The starting design was a 92-residue helical minibinder that lay with its second and third helices against its target, a DUF721 domain-containing protein from Ilumatobacteraceae. All structures and outcomes were computed rather than measured, with each mutation judged by its predicted interface.

Target sequence: MTSQDRDPVSISESVNSVVNALFGPGGASVGGVFGQWEEVVGDQVAAHVRPIRLDGTHLVVEVDDPAWATQVEFLSSTIISRVSEVVGATIDRIEITVGRPT

Starting design: SERERRIRERVEELVREQLALMAEMIRVARELRRRGAMSPELVEELEDILDDYEESLSEPVYSERAVRVYAENRRILRMILDALERRLRRAQ

A model of the two together, with the target as the first chain:
């Protein structure tokens, strides 16, 4: 690390090996999905929908109310496409949970 | 300026929150190691990653871009901590 770094450090790539070990095959995609989530879904969606885990190609997200669950279901194919475009990861299913785990 | 003060305050809040998450991650990872639920090699790798990142946070970047990147990093740290805590619950 340099003392003159004008760019903030992103950890999405540095954690890939640990994430891969914790989640198994497809773990590199996990770091990318979580780190670039706002880019994948946009600011408005990211404020109400967060990724909580990626099991292989099965993405689990949490929404803060049932109306956002319906919106995510409607946007599922778009989100899957954006993950492929932005992250380079393959997602084939999105599971939606409602709540606020700590 | 007022804008610069707000950015500084937000960055410092995000740094503090990340350091707290990282400390908890280390505690949970070490407990997992003690219970045989996480390899010593993986715990050491996590510790090394977090030590390097903590060093970068000792000289934070104060900008709107940094607010966004630090918020993204916080989401990643929380995701990893949640996964470790779920694993710890199973190990108990």
């Amino acid at each position: 690390m340099t003392s003159q770094d004008r760019d903030p450090v992103s950890i999405s790539e540095s954690v890939n090996s640990v994430v891969n070990a914790l989640f198994g095959p497809g773990g590199a995609s996990v770091g990318g999905v979580f780190g670039q989530w706002e880019e994948v879904v946009g600011d408005q969606v990211a404020a109400h929908v967060r990724p909580i885990r990626l099991d292989g190609t099965h993405l689990v997200v949490e929404v803060d109310d049932p109306a956002w669950a319906t919106q995510v279901e409607f946007l599922s194919s778009t989100i899957i496409s954006r993950v492929s475009e932005v992250v380079g990861a393959t997602i084939d299913r999105i599971e939606i949970t409602v709540g606020r785990p700590t | 300026s007022e804008r610069e003060r707000r950015i500084r305050e937000r960055v410092e809040e995000l740094v503090r929150e990340q350091l707290a998450l990282m400390a908890e991650m280390i505690r949970v990872a070490r407990e997992l190691r003690r219970r045989g639920a996480m390899s010593p090699e993986l715990v050491e790798e996590l510790e090394d990653i977090l030590d390097d990142y903590e060093e970068s946070l000792s000289e934070p970047v104060y900008s709107e871009r940094a607010v966004r990147v630090y918020a993204e990093n916080r989401r990643i740290l929380r995701m990893i901590l949640d996964a470790l805590e779920r694993r710890l619950r199973r190990a108990q």

Binder helix 2 laid L42, L46 and I49 along the target helix bearing S14, V15, V18 and A21. The binder's connecting loop and the start of helix 3 surrounded target P8, while binder N73 hydrogen-bonded to the backbone of target V9 and I11. Further along, binder I76, M79 and I80 covered a hydrophobic patch that included target V19, F23, V30 and F34. Below, residues belong to the binder unless assigned to the target.

The first variant, V61F/M79W/E85Q/R87W, ranked far worse than the start. It could not be placed reliably on the target. Large rings may have crowded the sites of V61, beside target P8, or M79, against target F23 and F34, but no single mutation could be blamed.

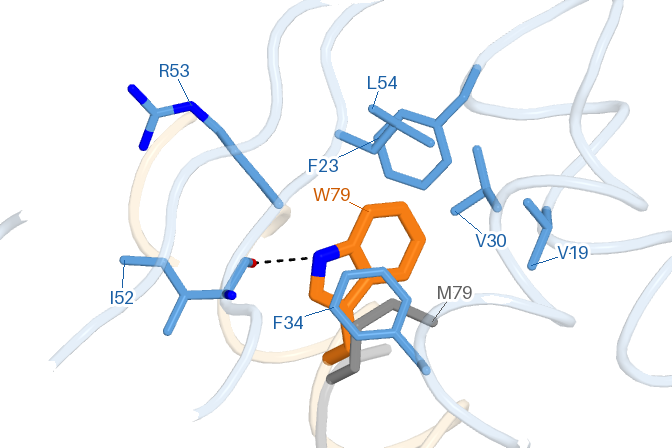
M79W near target F23, V30 and F34, with the old side chain gray, the new one orange and target residues blue. Only one of the repeated predictions is pictured each time, with dashes for its possible hydrogen bonds; the text follows the consensus of the predictions, so the two can differ.

S56A/E59D/N73D came out behind in the prediction. A56 still touched target V9, and D59 in the loop formed a salt bridge with target R6. D73 exchanged the hydrogen bond to the backbone of target V9 for one to target S10, and some hydrophobic packing was lost elsewhere.

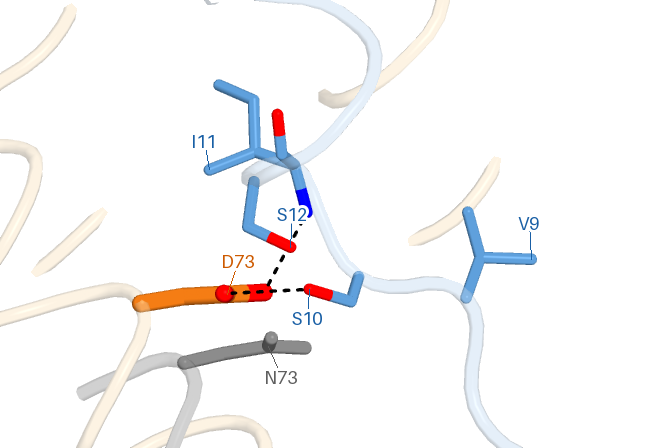
N73D beside target V9, S10, I11 and S12.

With N73D alone, computed binding also went down. The same exchange of hydrogen bonds occurred, and I76 lost target I11 and G35. Unlike asparagine, aspartate cannot donate a side-chain hydrogen bond to a backbone carbonyl, a plausible cost in this background.

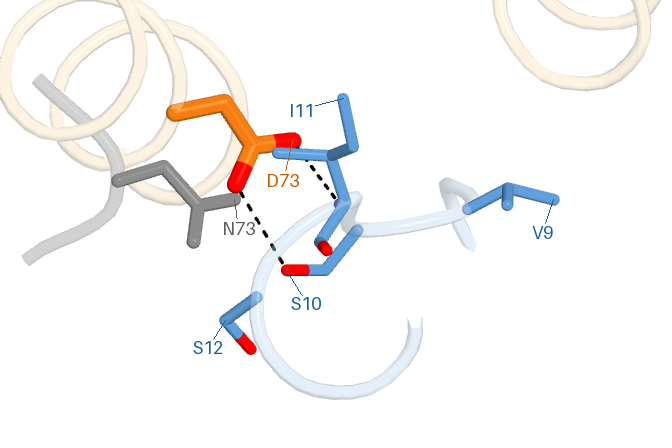
N73D as a single mutation, with target V9 through S12.

E45Y/R65Y/V69T/M79T was less likely to bind, by the model. Y65 and T69 stayed on target P8, but the pose shifted, Y45 lacked the glutamate's hydrogen bond to target S17, and T79 retained only target V30. Threonine was probably too short to span the patch that methionine had covered.

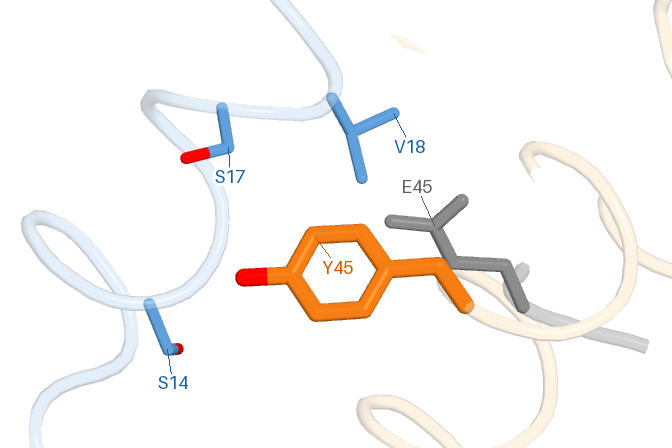
E45Y beside target S14, S17 and V18.

Under E45K/R65Y/N73L/R78E, the modelled interface deteriorated sharply. No dependable pose remained to explain why, although leucine could not have made the side-chain hydrogen bonds of N73, and positions 45 and 78 had both reversed charge.

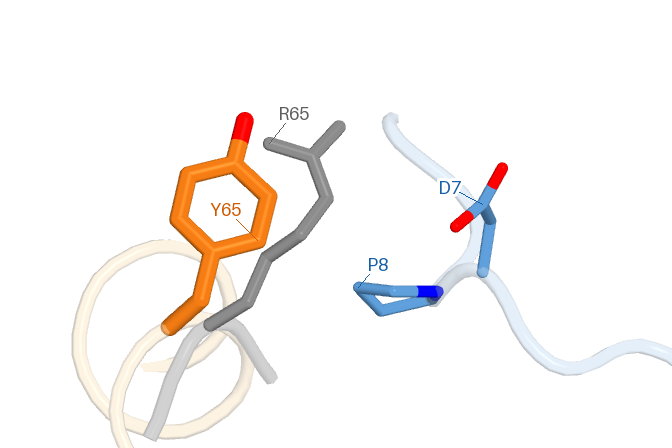
R65Y near target D7 and P8, with the variant superimposed on the earlier pose.

V61W ranked worse than the starting design. Valine had rested against target R6 and P8, and tryptophan left the binder's placement uncertain. Together with the earlier variant containing V61F, this suggested that the loop position accommodated large rings poorly.

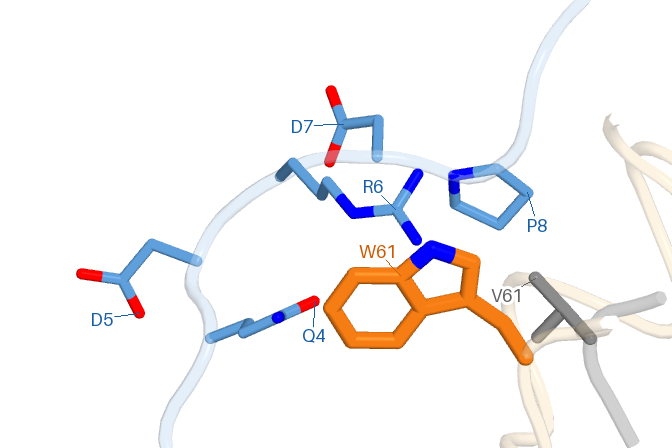
V61W beside target Q4 through P8.

L42F/E72R/N73D/I76L came out ahead in the prediction and became the current lead. F42 kept target V18 and A21 and also reached target L22. R72 removed a negative charge from beside target E38, presumably relieving repulsion. D73 bonded to target S10 as before, and L76 lay against target S12 and F34. Since N73D alone had been unfavorable, the gain probably came from the other mutations or from the combination.

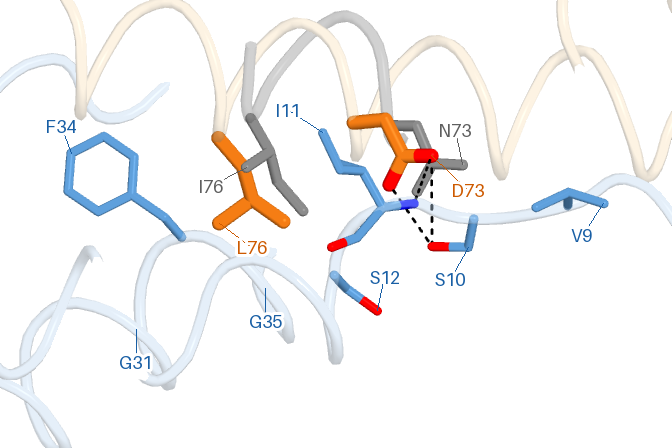
N73D and I76L with target S10, I11, S12, F34 and G35.

On this new background, E45I/S56D/I80V/D82W sent computed binding far down. I45 gave up the hydrogen bond to target S17, and V80 only grazed the helix where isoleucine had covered target V15, V18 and V19. D56 stayed on target V9, while W82 merely brushed target R53, apparently offering little in return.

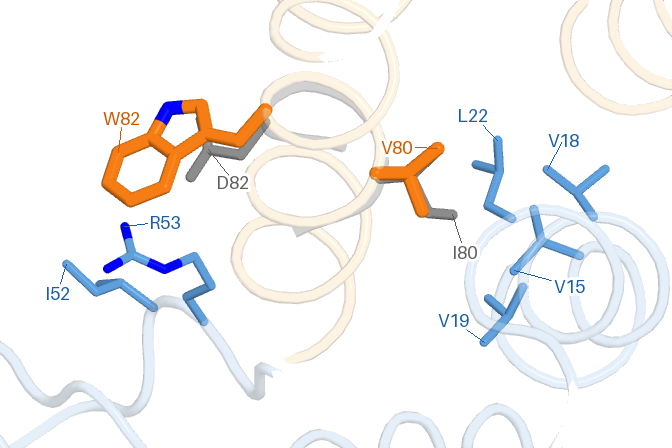
I80V and D82W with target V15, V18, V19, L22, I52 and R53.

With R75Y, the modelled interface improved, and the mutation was carried forward. On helix 3, arginine had formed a salt bridge with target E38 and bonded to the backbone of target F34. Tyrosine instead lay against R50 and I52 in the target's strands and hydrogen-bonded to target E62. A flat ring with a polar tip seemed well suited to this surface.

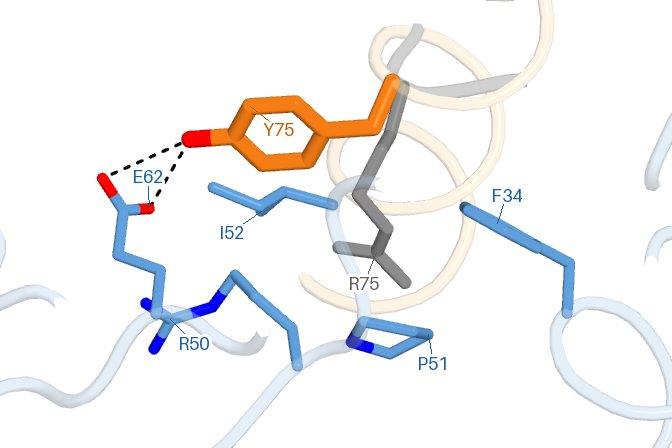
R75Y with target F34, R50, I52 and E62, the old binder superimposed on the new pose.

E45D/R72T/R86L ranked better and became the current lead. Neither D45 nor L86 held a lasting contact, so the bond to target S17 was gone. T72 kept target P51 but surrendered arginine's interactions with target F34, W37 and E38. Nearby Y75 gained packing against target E62, perhaps helped by a smaller neighbor, but the contacts did not readily explain the gain.

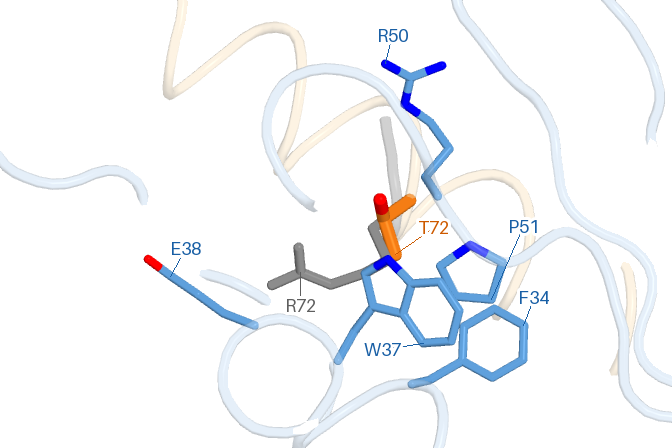
R72T with target F34, W37, E38, R50 and P51.

R74Q made the design far less likely to bind, by the model. This helix 3 arginine had only skimmed target E62, and glutamine made no persistent contact. A longer-range attraction to the glutamate may have been lost, but direct contacts did not account for so large an effect.

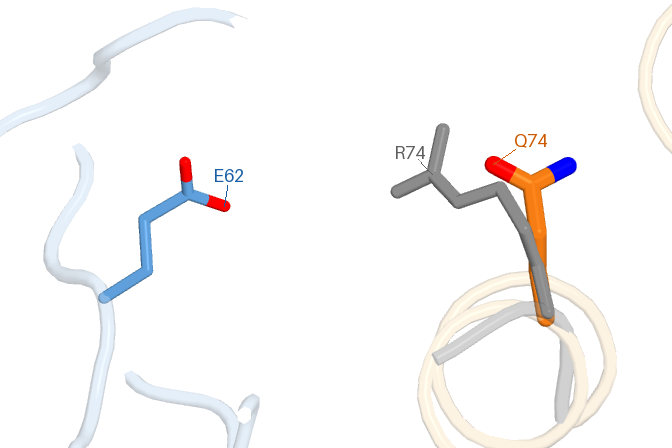
R74Q near target E62.

R68H/Y75Q/L76A/I80N fell far behind in the prediction. The complex had no reliable arrangement. These mutations removed the ring from the target's strands, shortened the side chain on target V15 and F34, and put a polar amide where isoleucine had met target V19, probably stripping helix 3 of much of its packing.

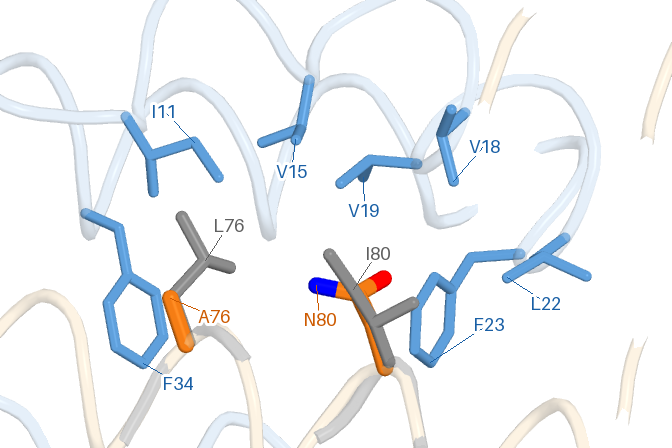
I80N and L76A near target V15, V19 and F34, with the variant superimposed on the earlier pose.

For M38R/E59D/R68K/Y70N, computed binding dropped steeply. K68 preserved the contact with target A47, and D59 added a salt bridge to target R6. However, N70 lost the tyrosine's packing against target P8, and R38 lost a marginal contact with target L22. Aromatic rings pair well with proline, making Y70N a plausible but unproven cause.

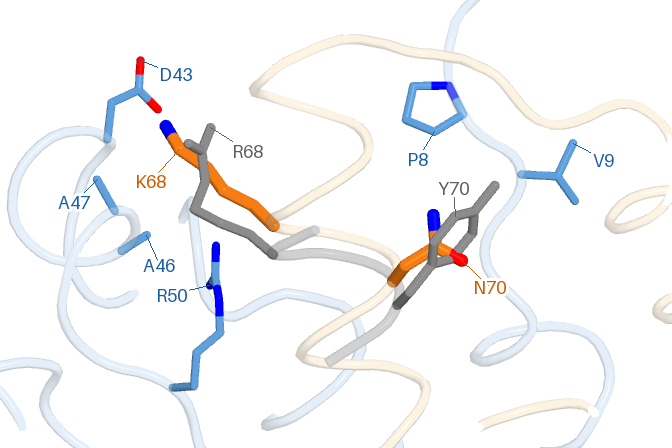
R68K and Y70N with target P8, V9, A46, A47 and R50.

I49V/R65F/Y70H/M79Y ranked far worse than the current lead. V49 still met the target helix, but F65 lacked arginine's salt bridge to target E38, and H70 left target P8. Y79 kept target F23 and V30 while losing target F34 and R53, suggesting that a rigid ring followed this surface less well than flexible methionine.

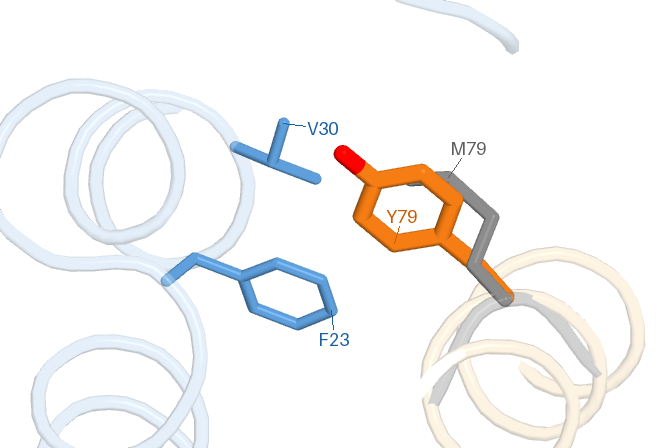
M79Y with target F23 and V30, the old binder superimposed on the new pose.

I49A left computed binding essentially unchanged and was not retained. Alanine kept target S14 but no longer reached target I11, so bulk at this point on helix 2 appeared dispensable.

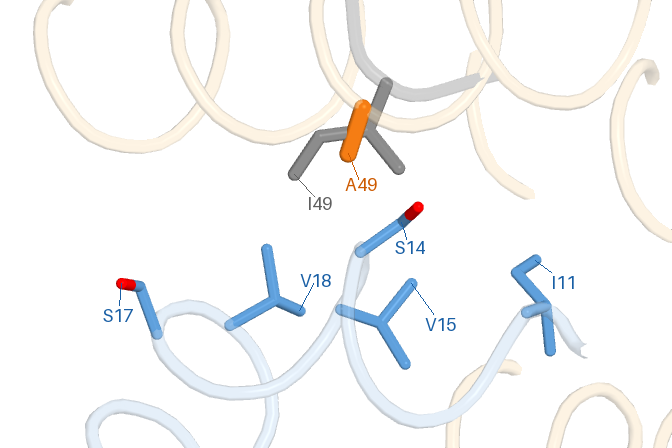
I49A with target I11, S14, V15 and V18.

E59D alone came out about level in the prediction, and the current lead stood. Aspartate kept the backbone hydrogen bond to target R6 and added a salt bridge, perhaps too exposed to solvent to matter. The earlier drop with M38R/E59D/R68K/Y70N therefore probably arose from the other mutations.

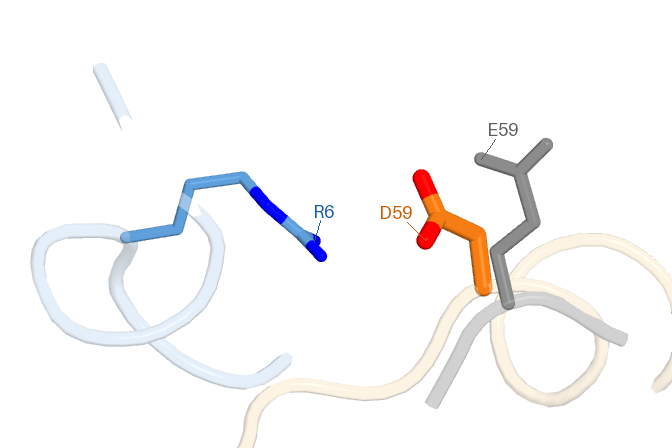
E59D beside target R6.

With L76I, a return to the starting residue, the modelled interface deteriorated greatly. Isoleucine kept target S12 and F34 but lost target V15, while T72, Y75 and M79 lost packing against target P51, E62 and R53, respectively. Because leucine and isoleucine are isomers, shape was the likely cause: branching next to the backbone may have altered how helix 3 settled.

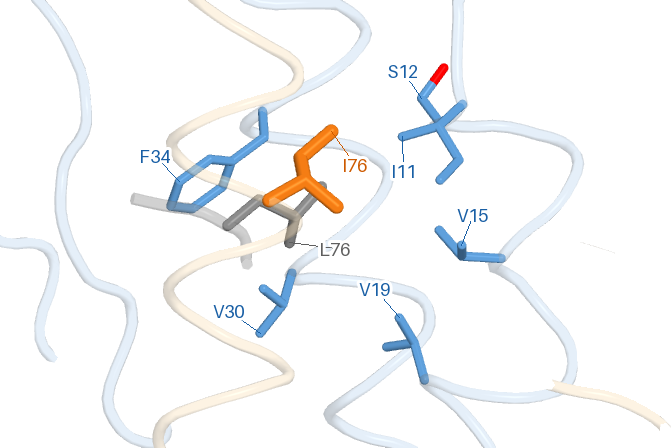
L76I with target S12, V15, V19 and F34.

E55A/T72R/L86R was much less likely to bind, by the model. Position 55 stayed clear of the target, and R86 scarcely reached target F23. R72 regained its interactions with target F34, W37 and E38. As when positions 72 and 86 had been changed in the opposite direction, the richer contacts belonged to the lower-ranked design and left the outcome unexplained.

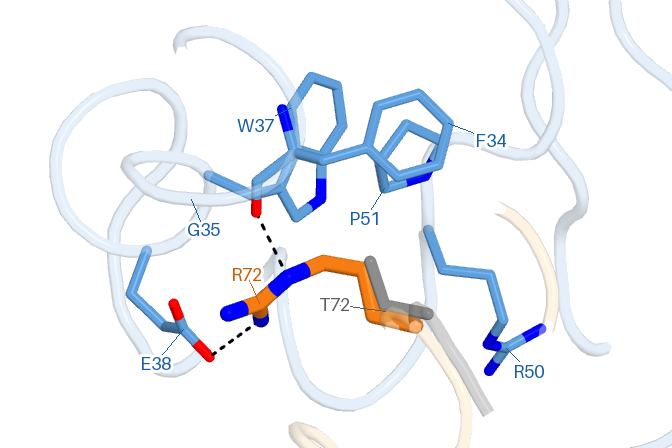
T72R with target F34, W37, E38 and P51.

The best design overall carried L42F/E45D/E72T/N73D/R75Y/I76L/R86L. It ranked far better than the start, and its interface was predicted with confidence.

Final design: SERERRIRERVEELVREQLALMAEMIRVARELRRRGAMSPEFVEDLEDILDDYEESLSEPVYSERAVRVYATDRYLLRMILDALELRLRRAQ

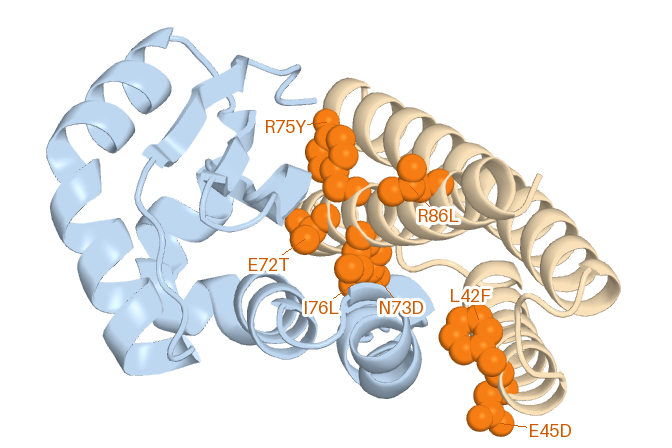
The final complex, with the target pale blue, the binder pale orange and side chains that differ from the start as orange spheres.

Taken together, the predictions favored a binder whose third helix joined the target's hydrophobic helical face to its neighboring strands. Single mutations gave the clearest support to tyrosine at 75, against target R50, I52 and E62; leucine rather than isoleucine at 76, between target V15 and F34; arginine at 74, despite its slight contact; and compact valine rather than tryptophan at 61. Combined mutations pointed less certainly to flexible M79 and hydrophobic I80 on the nonpolar patch, aromatic Y70 on target P8, and F42 reaching target L22. They also favored small, neutral threonine at 72 once Y75 was present. Position 73 hydrogen-bonded to the target backbone as either asparagine or aspartate, although aspartate was a cost on its own.

The predictions disfavored variants that put large rings at 61 or 79, or smaller or more polar side chains at 70, 76, 79 or 80. Side-chain bulk at 49 and an added salt bridge at 59 made little difference, so extra contacts alone were a poor guide to predicted binding.